Mutating a minibinder against a Bacillus carrier domain-containing protein

The target was a carrier domain-containing protein from Bacillus, with this sequence: MTMDATPYDRFIKTIAFFSFINQNVTYINLLERSRGMNELTLTEVEEKIVQLVMNKLSLNEQPGRDDSLKALGLNSVQIVSFVISLEDTFHIAFEDEELHPDHFRTLDRLFTLVKNKLTKTL

The starting minibinder had this sequence: NPPTPGDLARIRELREIIRTRGAAVAKKYGPDAARTVDKVVSVADKTYDIAYLEEIVSDLEELLAQ

This is the structural model for those sequences.
């Protein structure tokens, strides 16, 4: 068996990539556990929220932080369905006052809502 | 300001409409919609915000009209 640099190098890089991913996931979880907080960094929280919004509303591009999500289709019933997705994704439970539509008007408001909830569940 | 007796009567009426319309939405759209409807009804039973309750009714009726 020859140690061809291309196939062997590709295989080794693939293994190292998966090891790096596993290490980074574990490290992130340890940091979150040490703070008694969520499993994600704040930057990852915003990225995940955007993914959920775009999927929920079938958007092809990210809305601006101040764009009306209601105008894009996030009505009062859709907010409740979206809240279920947030709770499942971030392992949190919202209180009644946190479900008011004002919190879901824009990405900026939604980021604030979720970030505040994650810090309060400490 | 606490809700007036008229506000409470309207809230009770809206909550009943939401329960009825929510059941129809759950029947029309199936089990995944039923989970959302259960949460919507739970939220409606806990809020005293008439404008919010009316928005929920309007949105449920729109779903039924589709």
């Amino acid at each position: 068996m020859t140690m061809d640099a291309t196939p062997y190098d590709r295989f080794i890089k693939t293994i190292a990539f998966f090891s790096f991913i596993n290490q980074n996931v574990t490290y992130i979880n340890l940091l979150e556990r040490s703070r008694g907080m969520n499993e994600l960094t704040l930057t990852e929280v915003e990225e995940k929220i955007v993914q959920l919004v775009m999927n929920k509303l079938s958007l092809n591009e990210q809305p601006g932080r101040d764009d009306s999500l209601k105008a894009l289709g996030l009505n009062s019933v859709q907010i409740v369905s979206f809240v279920i997705s947030l709770e499942d994704t971030f392992h949190i439970a919202f209180e009644d006052e946190e479900l008011h539509p004002d919190h879901f008007r824009t990405l900026d408001r939604l980021f604030t809502l979720v970030k505040n909830k994650l810090t309060k569940t400490l | 300001n606490p809700p007036t007796p008229g506000d409470l009567a309207r809230i009770r009426e809206l909550r009943e409409i939401i329960r009825t319309r929510g059941a129809a939405v759950a029947k029309k759209y199936g089990p995944d919609a039923a989970r959302t409807v259960d949460k919507v009804v739970s939220v409606a039973d806990k809020t005293y915000d008439i404008a919010y309750l009316e928005e929920i009714v309007s949105d449920l009726e729109e779903l039924l009209a589709q």

All structures and effects on binding described here were predicted by computer, and none was measured.

Candidate 1. Mutating the binder from R to L at position 35 and from E to D at position 55 compromised its predicted affinity for the target. The model could no longer place the binder with confidence, so only the starting contacts offered clues. R35, in the binder's second helix, had lain against target I84 and formed a salt bridge with D88. E55, in the third helix, had paired with target K70 and touched S76. Leucine has no charge and aspartate has a shorter reach than glutamate, so either salt bridge may have suffered.

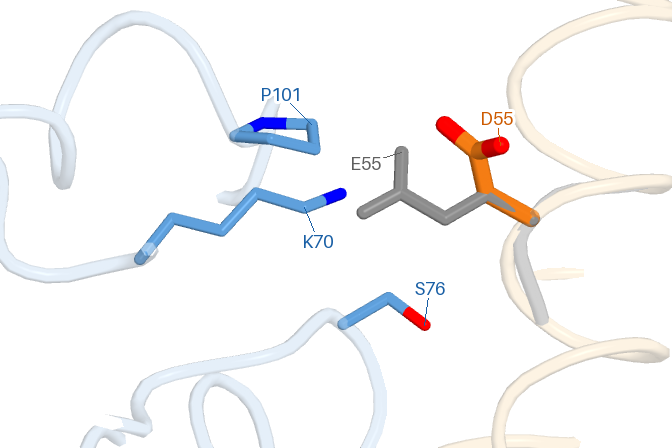
E to D at binder position 55 near target K70, S76 and P101, with the old side chain gray, the new one orange and the target's residues blue. In every panel, a dashed line is a polar contact in that particular model; the text goes by what most predictions agree on, which may be fewer bonds.

Candidate 2. After V to L at position 40 and D to I at position 59, predicted binding deteriorated relative to the starting design, and no reliable complex emerged. Binder V40 had rested on target V80. Binder D59 had sat against target N75 and V77 while hydrogen bonding to S76, including its backbone. An isoleucine side chain cannot make such bonds, which made it the likelier culprit, although the mutations were not separated.

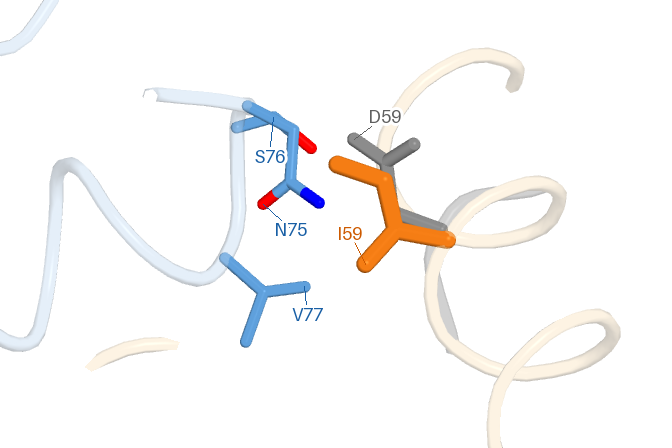
D to I at binder position 59, with target N75, S76 and V77.

Candidate 3. With I to W at position 56 and D to R at position 59, the binder was expected to hold the target less avidly than the starting design did. Its placement became uncertain. Binder I56 had only grazed target S76 and V77, so there may have been room for something larger. However, the tryptophan arrived alongside a long, positive arginine in place of the compact acid that bonded to S76. Crowding, lost hydrogen bonds or both could have been responsible.

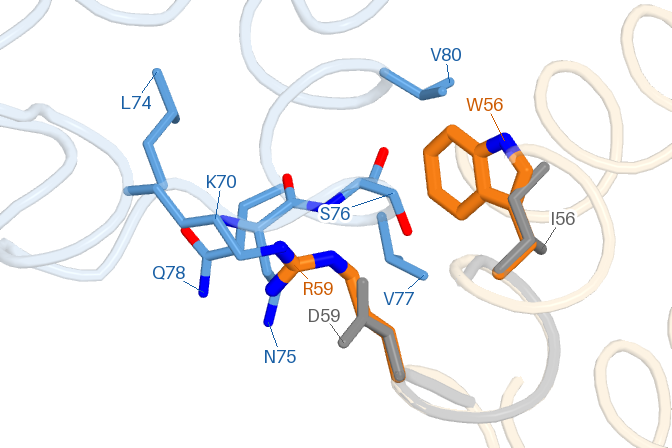
I to W at binder position 56 and D to R at position 59, with target residues including N75, S76, V77 and V80.

Candidate 4. The mutation of V to I at position 40, made alone, left predicted affinity about the same. The binder's valine had contacted target V80, and the isoleucine kept that contact while also reaching V77. This hydrophobic patch seemed to accept an extra carbon without rewarding it, and the starting design remained the best design so far.

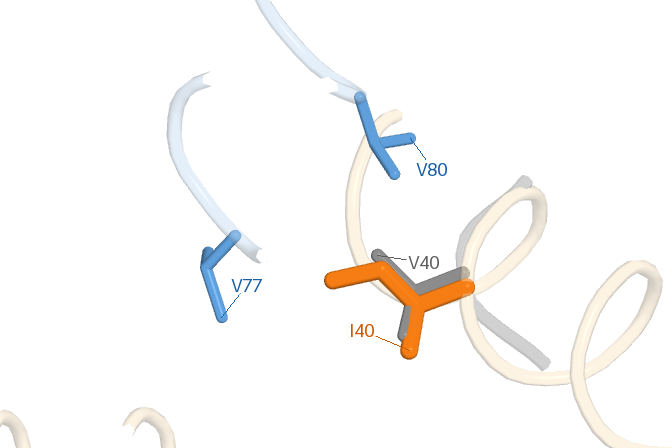
V to I at binder position 40, with target V77 and V80.

Candidate 5. Following R to K at position 35 and D to T at position 59, modelled binding weakened, and the complex could not be predicted with confidence. Both mutations preserved some chemistry, since lysine is still positive and threonine can still hydrogen bond. But lysine lacks the broad guanidinium group that binder R35 had offered target D88, and threonine lacks the carboxylate that D59 had offered target S76. One or both sites may have depended on that particular group.

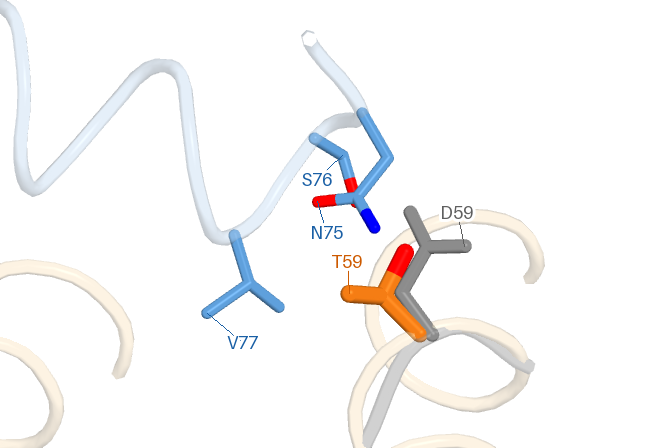
D to T at binder position 59, beside target N75, S76 and V77.

Candidate 6. Carrying R to G at position 35 and E to R at position 55, the binder was predicted to bind less well, again without a dependable placement. Glycine removed the side chain that had met target I84 and D88, and it also tends to destabilize helices. Arginine at 55 put a positive charge where the binder's glutamate had paired with target K70. Either was a plausible cause, and the starting design stayed ahead.

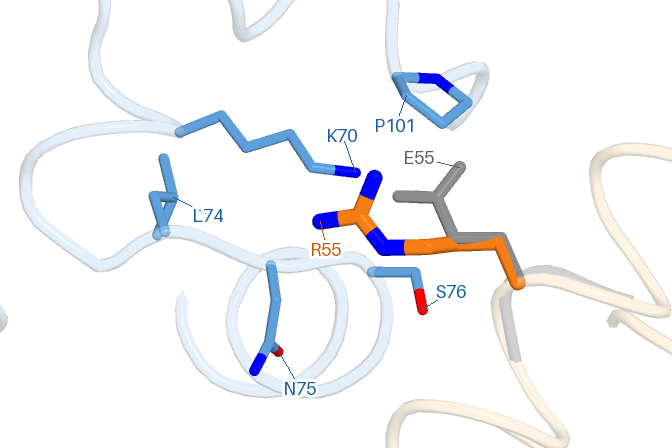
E to R at binder position 55, with target residues including K70, S76 and P101.

Candidate 7. The mutations K to Y at position 39 and L to M at position 60 lowered predicted affinity and left the binding mode unresolved. Binder K39 had laid its chain across target V80 and L99, and binder L60 had touched target V77. A rigid, neutral ring may have been a poor substitute for a flexible, positive side chain. Methionine is usually a mild replacement for leucine, but a contribution from it could not be excluded.

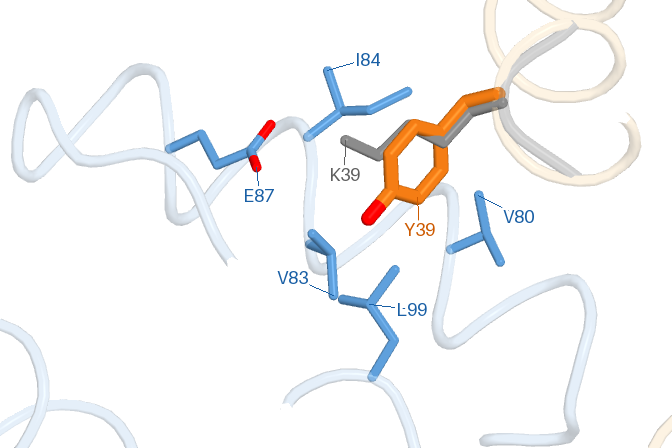
K to Y at binder position 39, with target V80, V83, I84, E87 and L99.

Candidate 8. Once the binder had K to I at position 46 and E to M at position 55, its computed binding declined, and the model gave no trustworthy arrangement. Binder K46 had lain against target D96, while E55 had formed the salt bridge with target K70. Both mutations put a hydrophobic side chain opposite a charged one, which could have removed favorable electrostatics at either site.

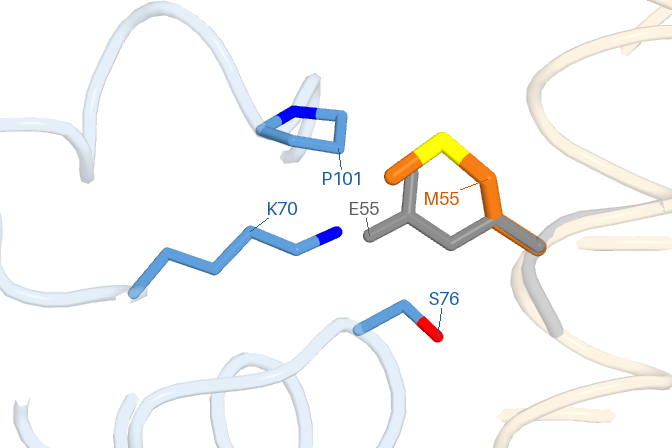
E to M at binder position 55, near target K70, S76 and P101.

Candidate 9. With D to N at position 59 and L to A at position 63, the binder was expected to bind more weakly, and where it sat was unclear. Asparagine has nearly the shape of aspartate, but being neutral it should accept hydrogen bonds from target S76 less strongly. Alanine, meanwhile, removed most of the leucine that had touched target V77. Every replacement of binder D59 up to this point had accompanied a decline, though always with a second mutation present.

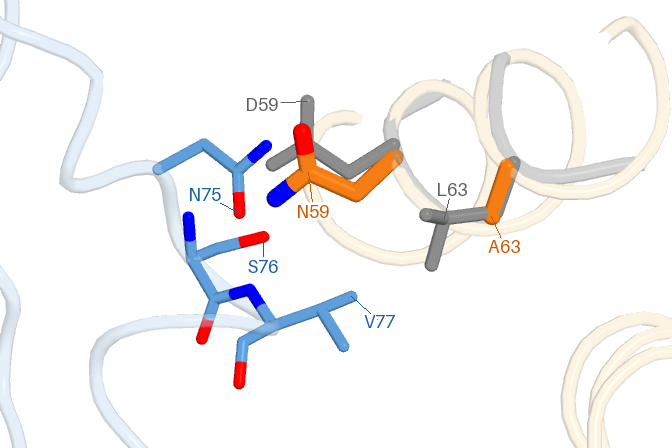
D to N at binder position 59 and L to A at position 63, with target N75, S76 and V77.

Candidate 10. Changing R to Y at position 35 and I to N at position 56 reduced predicted affinity, with no convincing complex to inspect. Tyrosine might still have covered target I84, but it could not reproduce the salt bridge to D88. Asparagine put a polar group where the binder's isoleucine had skimmed target S76 and V77, perhaps an awkward fit beside a hydrophobic surface. The starting design was still the best design so far.

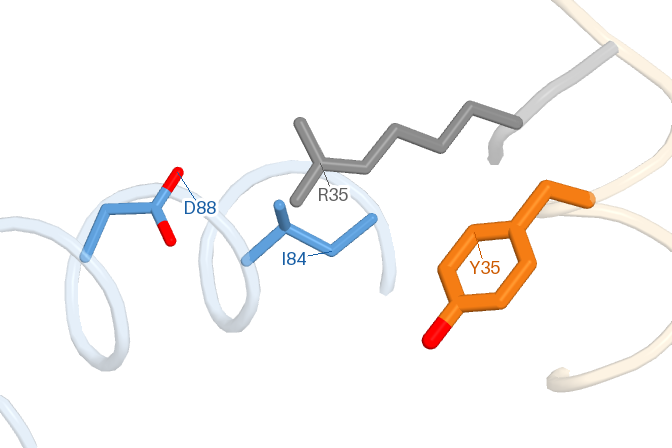
R to Y at binder position 35, with target I84 and D88.

Candidate 11. After I to R at position 17 and I to F at position 56, predicted binding improved greatly. Position 17, in the binder's first helix, made no persistent contact with the target as either residue. At 56, where isoleucine had made only glancing contact, phenylalanine settled against target S76 and V80. The ring probably filled an underused space, although an indirect effect of R17 could not be ruled out. The earlier tryptophan was no fair test of an aromatic here, since it had come with the loss of binder D59. Both mutations were carried forward in the new best design so far.

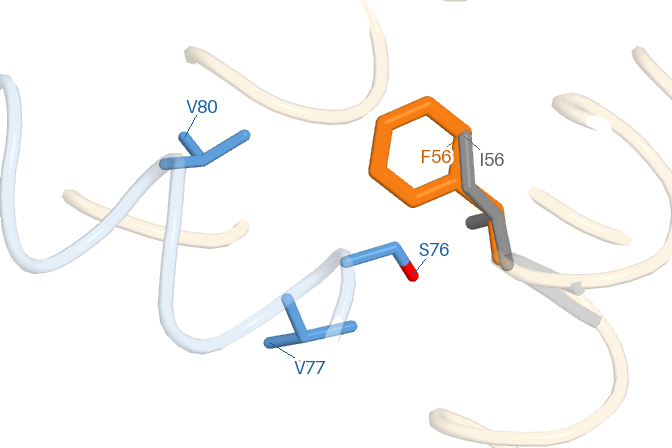
I to F at binder position 56, with target S76, V77 and V80.

Candidate 12. With K to Q at position 39 and K to F at position 46, the binder was predicted to bind far less avidly than candidate 11, and it lost its well-defined placement. In candidate 11, binder K39 had formed a salt bridge with target E87 besides touching V80 and L99, and binder K46 had formed one with target D96. Neither glutamine nor phenylalanine could supply the charge. The result suggested that this acidic part of the target needed positive partners, without showing which lysine mattered more.

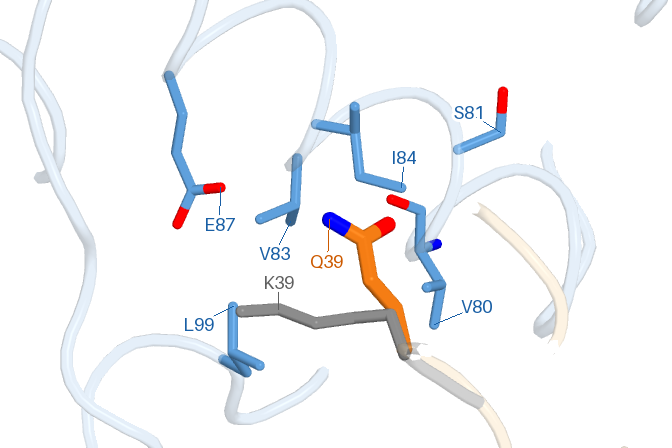
K to Q at binder position 39, with target residues including V80, I84, E87 and L99.

Candidate 13. The mutations A to L at position 26 and V to L at position 40 left predicted affinity comparable to that of candidate 11. Position 26, in the binder's first helix, had no lasting target contact before or after. L40 touched target V77 as well as V80, just as isoleucine had, and binder K39 gained a contact with target V83. These additions brought no evident benefit, and neither mutation was kept. The tolerance of leucine, albeit in a different background, pointed further toward position 59 as the problem in candidate 2.

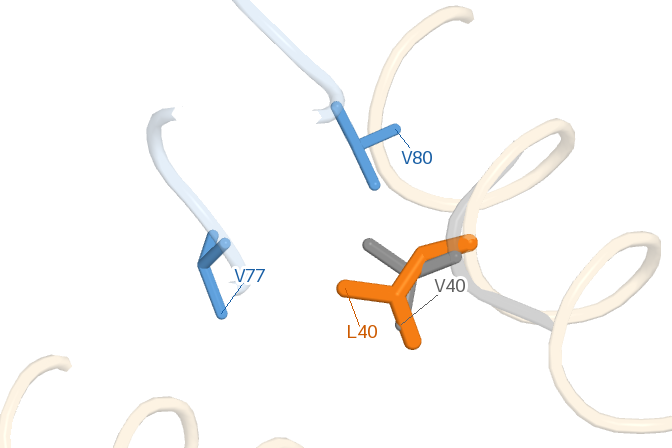
V to L at binder position 40, with target V77 and V80.

Candidate 14. Following A to V at position 9 and Y to H at position 52, modelled binding improved over candidate 11. Position 9, also in the binder's first helix, made no steady contact with the target in either form. At 52, in the third helix, histidine lay against target P101, as tyrosine had. Flat rings commonly sit well on proline, but the contacts did not explain the gain, and neither mutation could be credited alone. Both were retained, making this the best design so far.

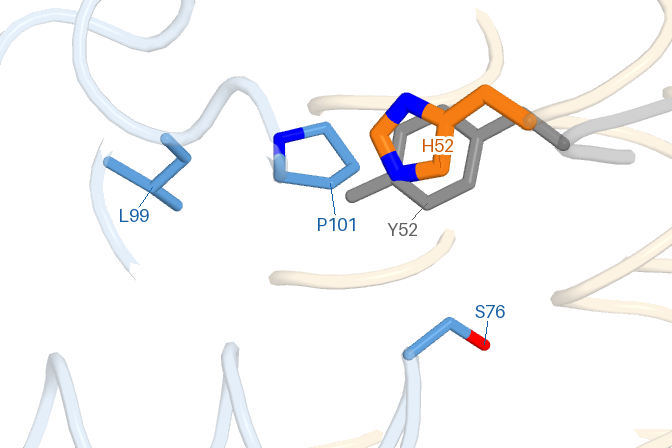
Y to H at binder position 52, with target S76, L99 and P101.

Candidate 15. Given V to Y at position 40 and L to W at position 60, the binder was expected to bind much more weakly than candidate 14, and no credible complex was found. Binder V40 and L60 had rested on target V80 and V77, respectively. Position 40 had accepted isoleucine and leucine, but large aromatics at both positions may have overfilled the space and held the binder's helices away from the target.

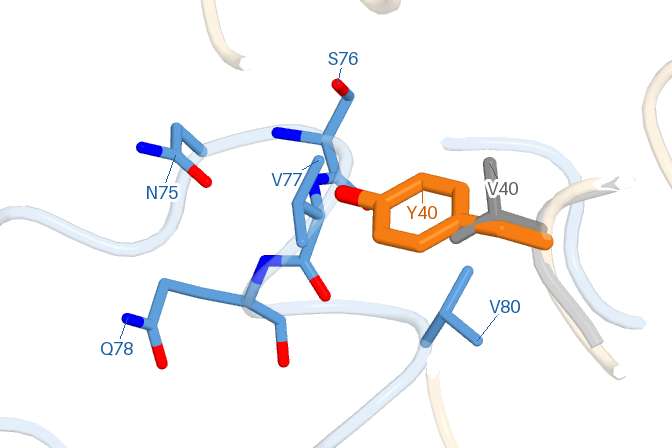
V to Y at binder position 40, with target residues including S76, V77 and V80.

Candidate 16. Mutating T to I at position 36 and F to I at position 56 sharply compromised predicted affinity and left the binder's position in doubt. Binder T36 had fitted against target V80 and S81, where isoleucine would add bulk and remove a hydroxyl. Binder F56 had contacted target S76 and V80, with a backbone hydrogen bond to S76. A decline on returning to the original isoleucine was consistent with the ring's importance, though position 36 may have shared the blame. Candidate 14 remained the best design so far.

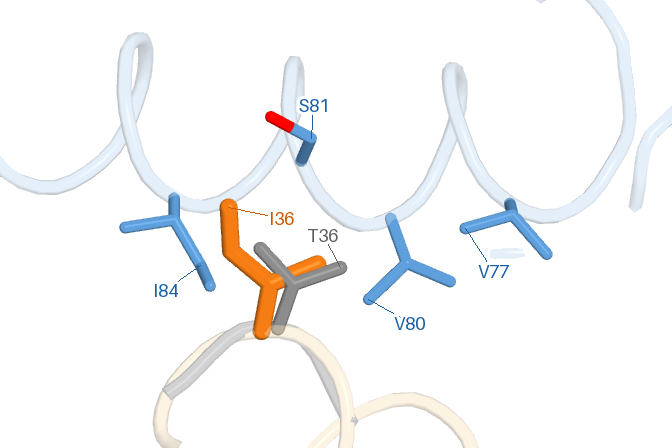
T to I at binder position 36, with target V77, V80, S81 and I84.

Candidate 17. After K to R at position 39 alone, predicted binding improved over candidate 14. The binder's lysine had touched target V80, I84 and L99 and formed a salt bridge with E87. Arginine gave up I84 but kept the rest, adding a salt bridge to target D96 and a hydrogen bond to the backbone of F94. Its guanidinium group can engage several partners at once, which probably explained the gain. That reading also fitted the declines in the candidates carrying neutral tyrosine or glutamine here, and the mutation was kept.

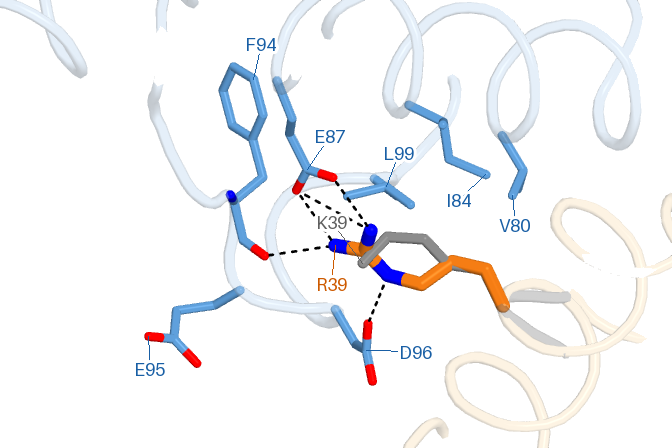
K to R at binder position 39, with target residues including E87, F94, D96 and L99.

Candidate 17 was the best design overall, with a confidently modelled interface and far better predicted binding than the start. It carried A to V at position 9, I to R at 17, K to R at 39, Y to H at 52 and I to F at 56.

Its sequence was: NPPTPGDLVRIRELRERIRTRGAAVAKKYGPDAARTVDRVVSVADKTYDIAHLEEFVSDLEELLAQ

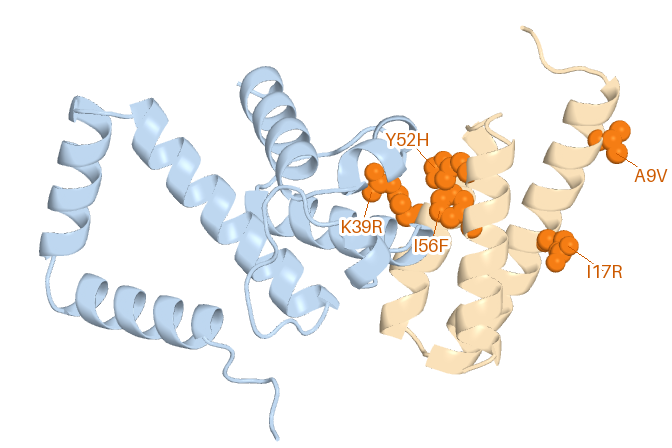
The whole final complex, with the target pale blue, the binder pale orange and the side chains that differ from the start shown as orange spheres.

The predictions favored a binder that met this target with its second and third helices, combining a close hydrophobic fit with specific polar contacts. Around target S76, V77 and V80, they favored phenylalanine at binder position 56, a modest aliphatic residue at 40, and the original T36 and L60. Binder D59 supplied hydrogen bonds to target S76, while a ring at 52, finally histidine, covered target P101. Binder E55 ended with a backbone hydrogen bond to S76 and without its salt bridge to K70, so the need for its charge was less clear.

Opposite the target's acidic residues, the predictions favored long, positive side chains: binder R35 for D88, R39 for E87 and D96, and K46 for D96. Binder S42 and D49 added hydrogen bonds to target D96 and H100, respectively, and V43 touched D96 and L99, though none of these positions was varied. The mutations to avoid appeared to be those that removed the positive charges, replaced D59, gave up the ring at 56 or put large aromatics at 40 and 60. Those warnings all came from paired mutations, so the best isolated evidence was the preference for arginine over lysine at position 39.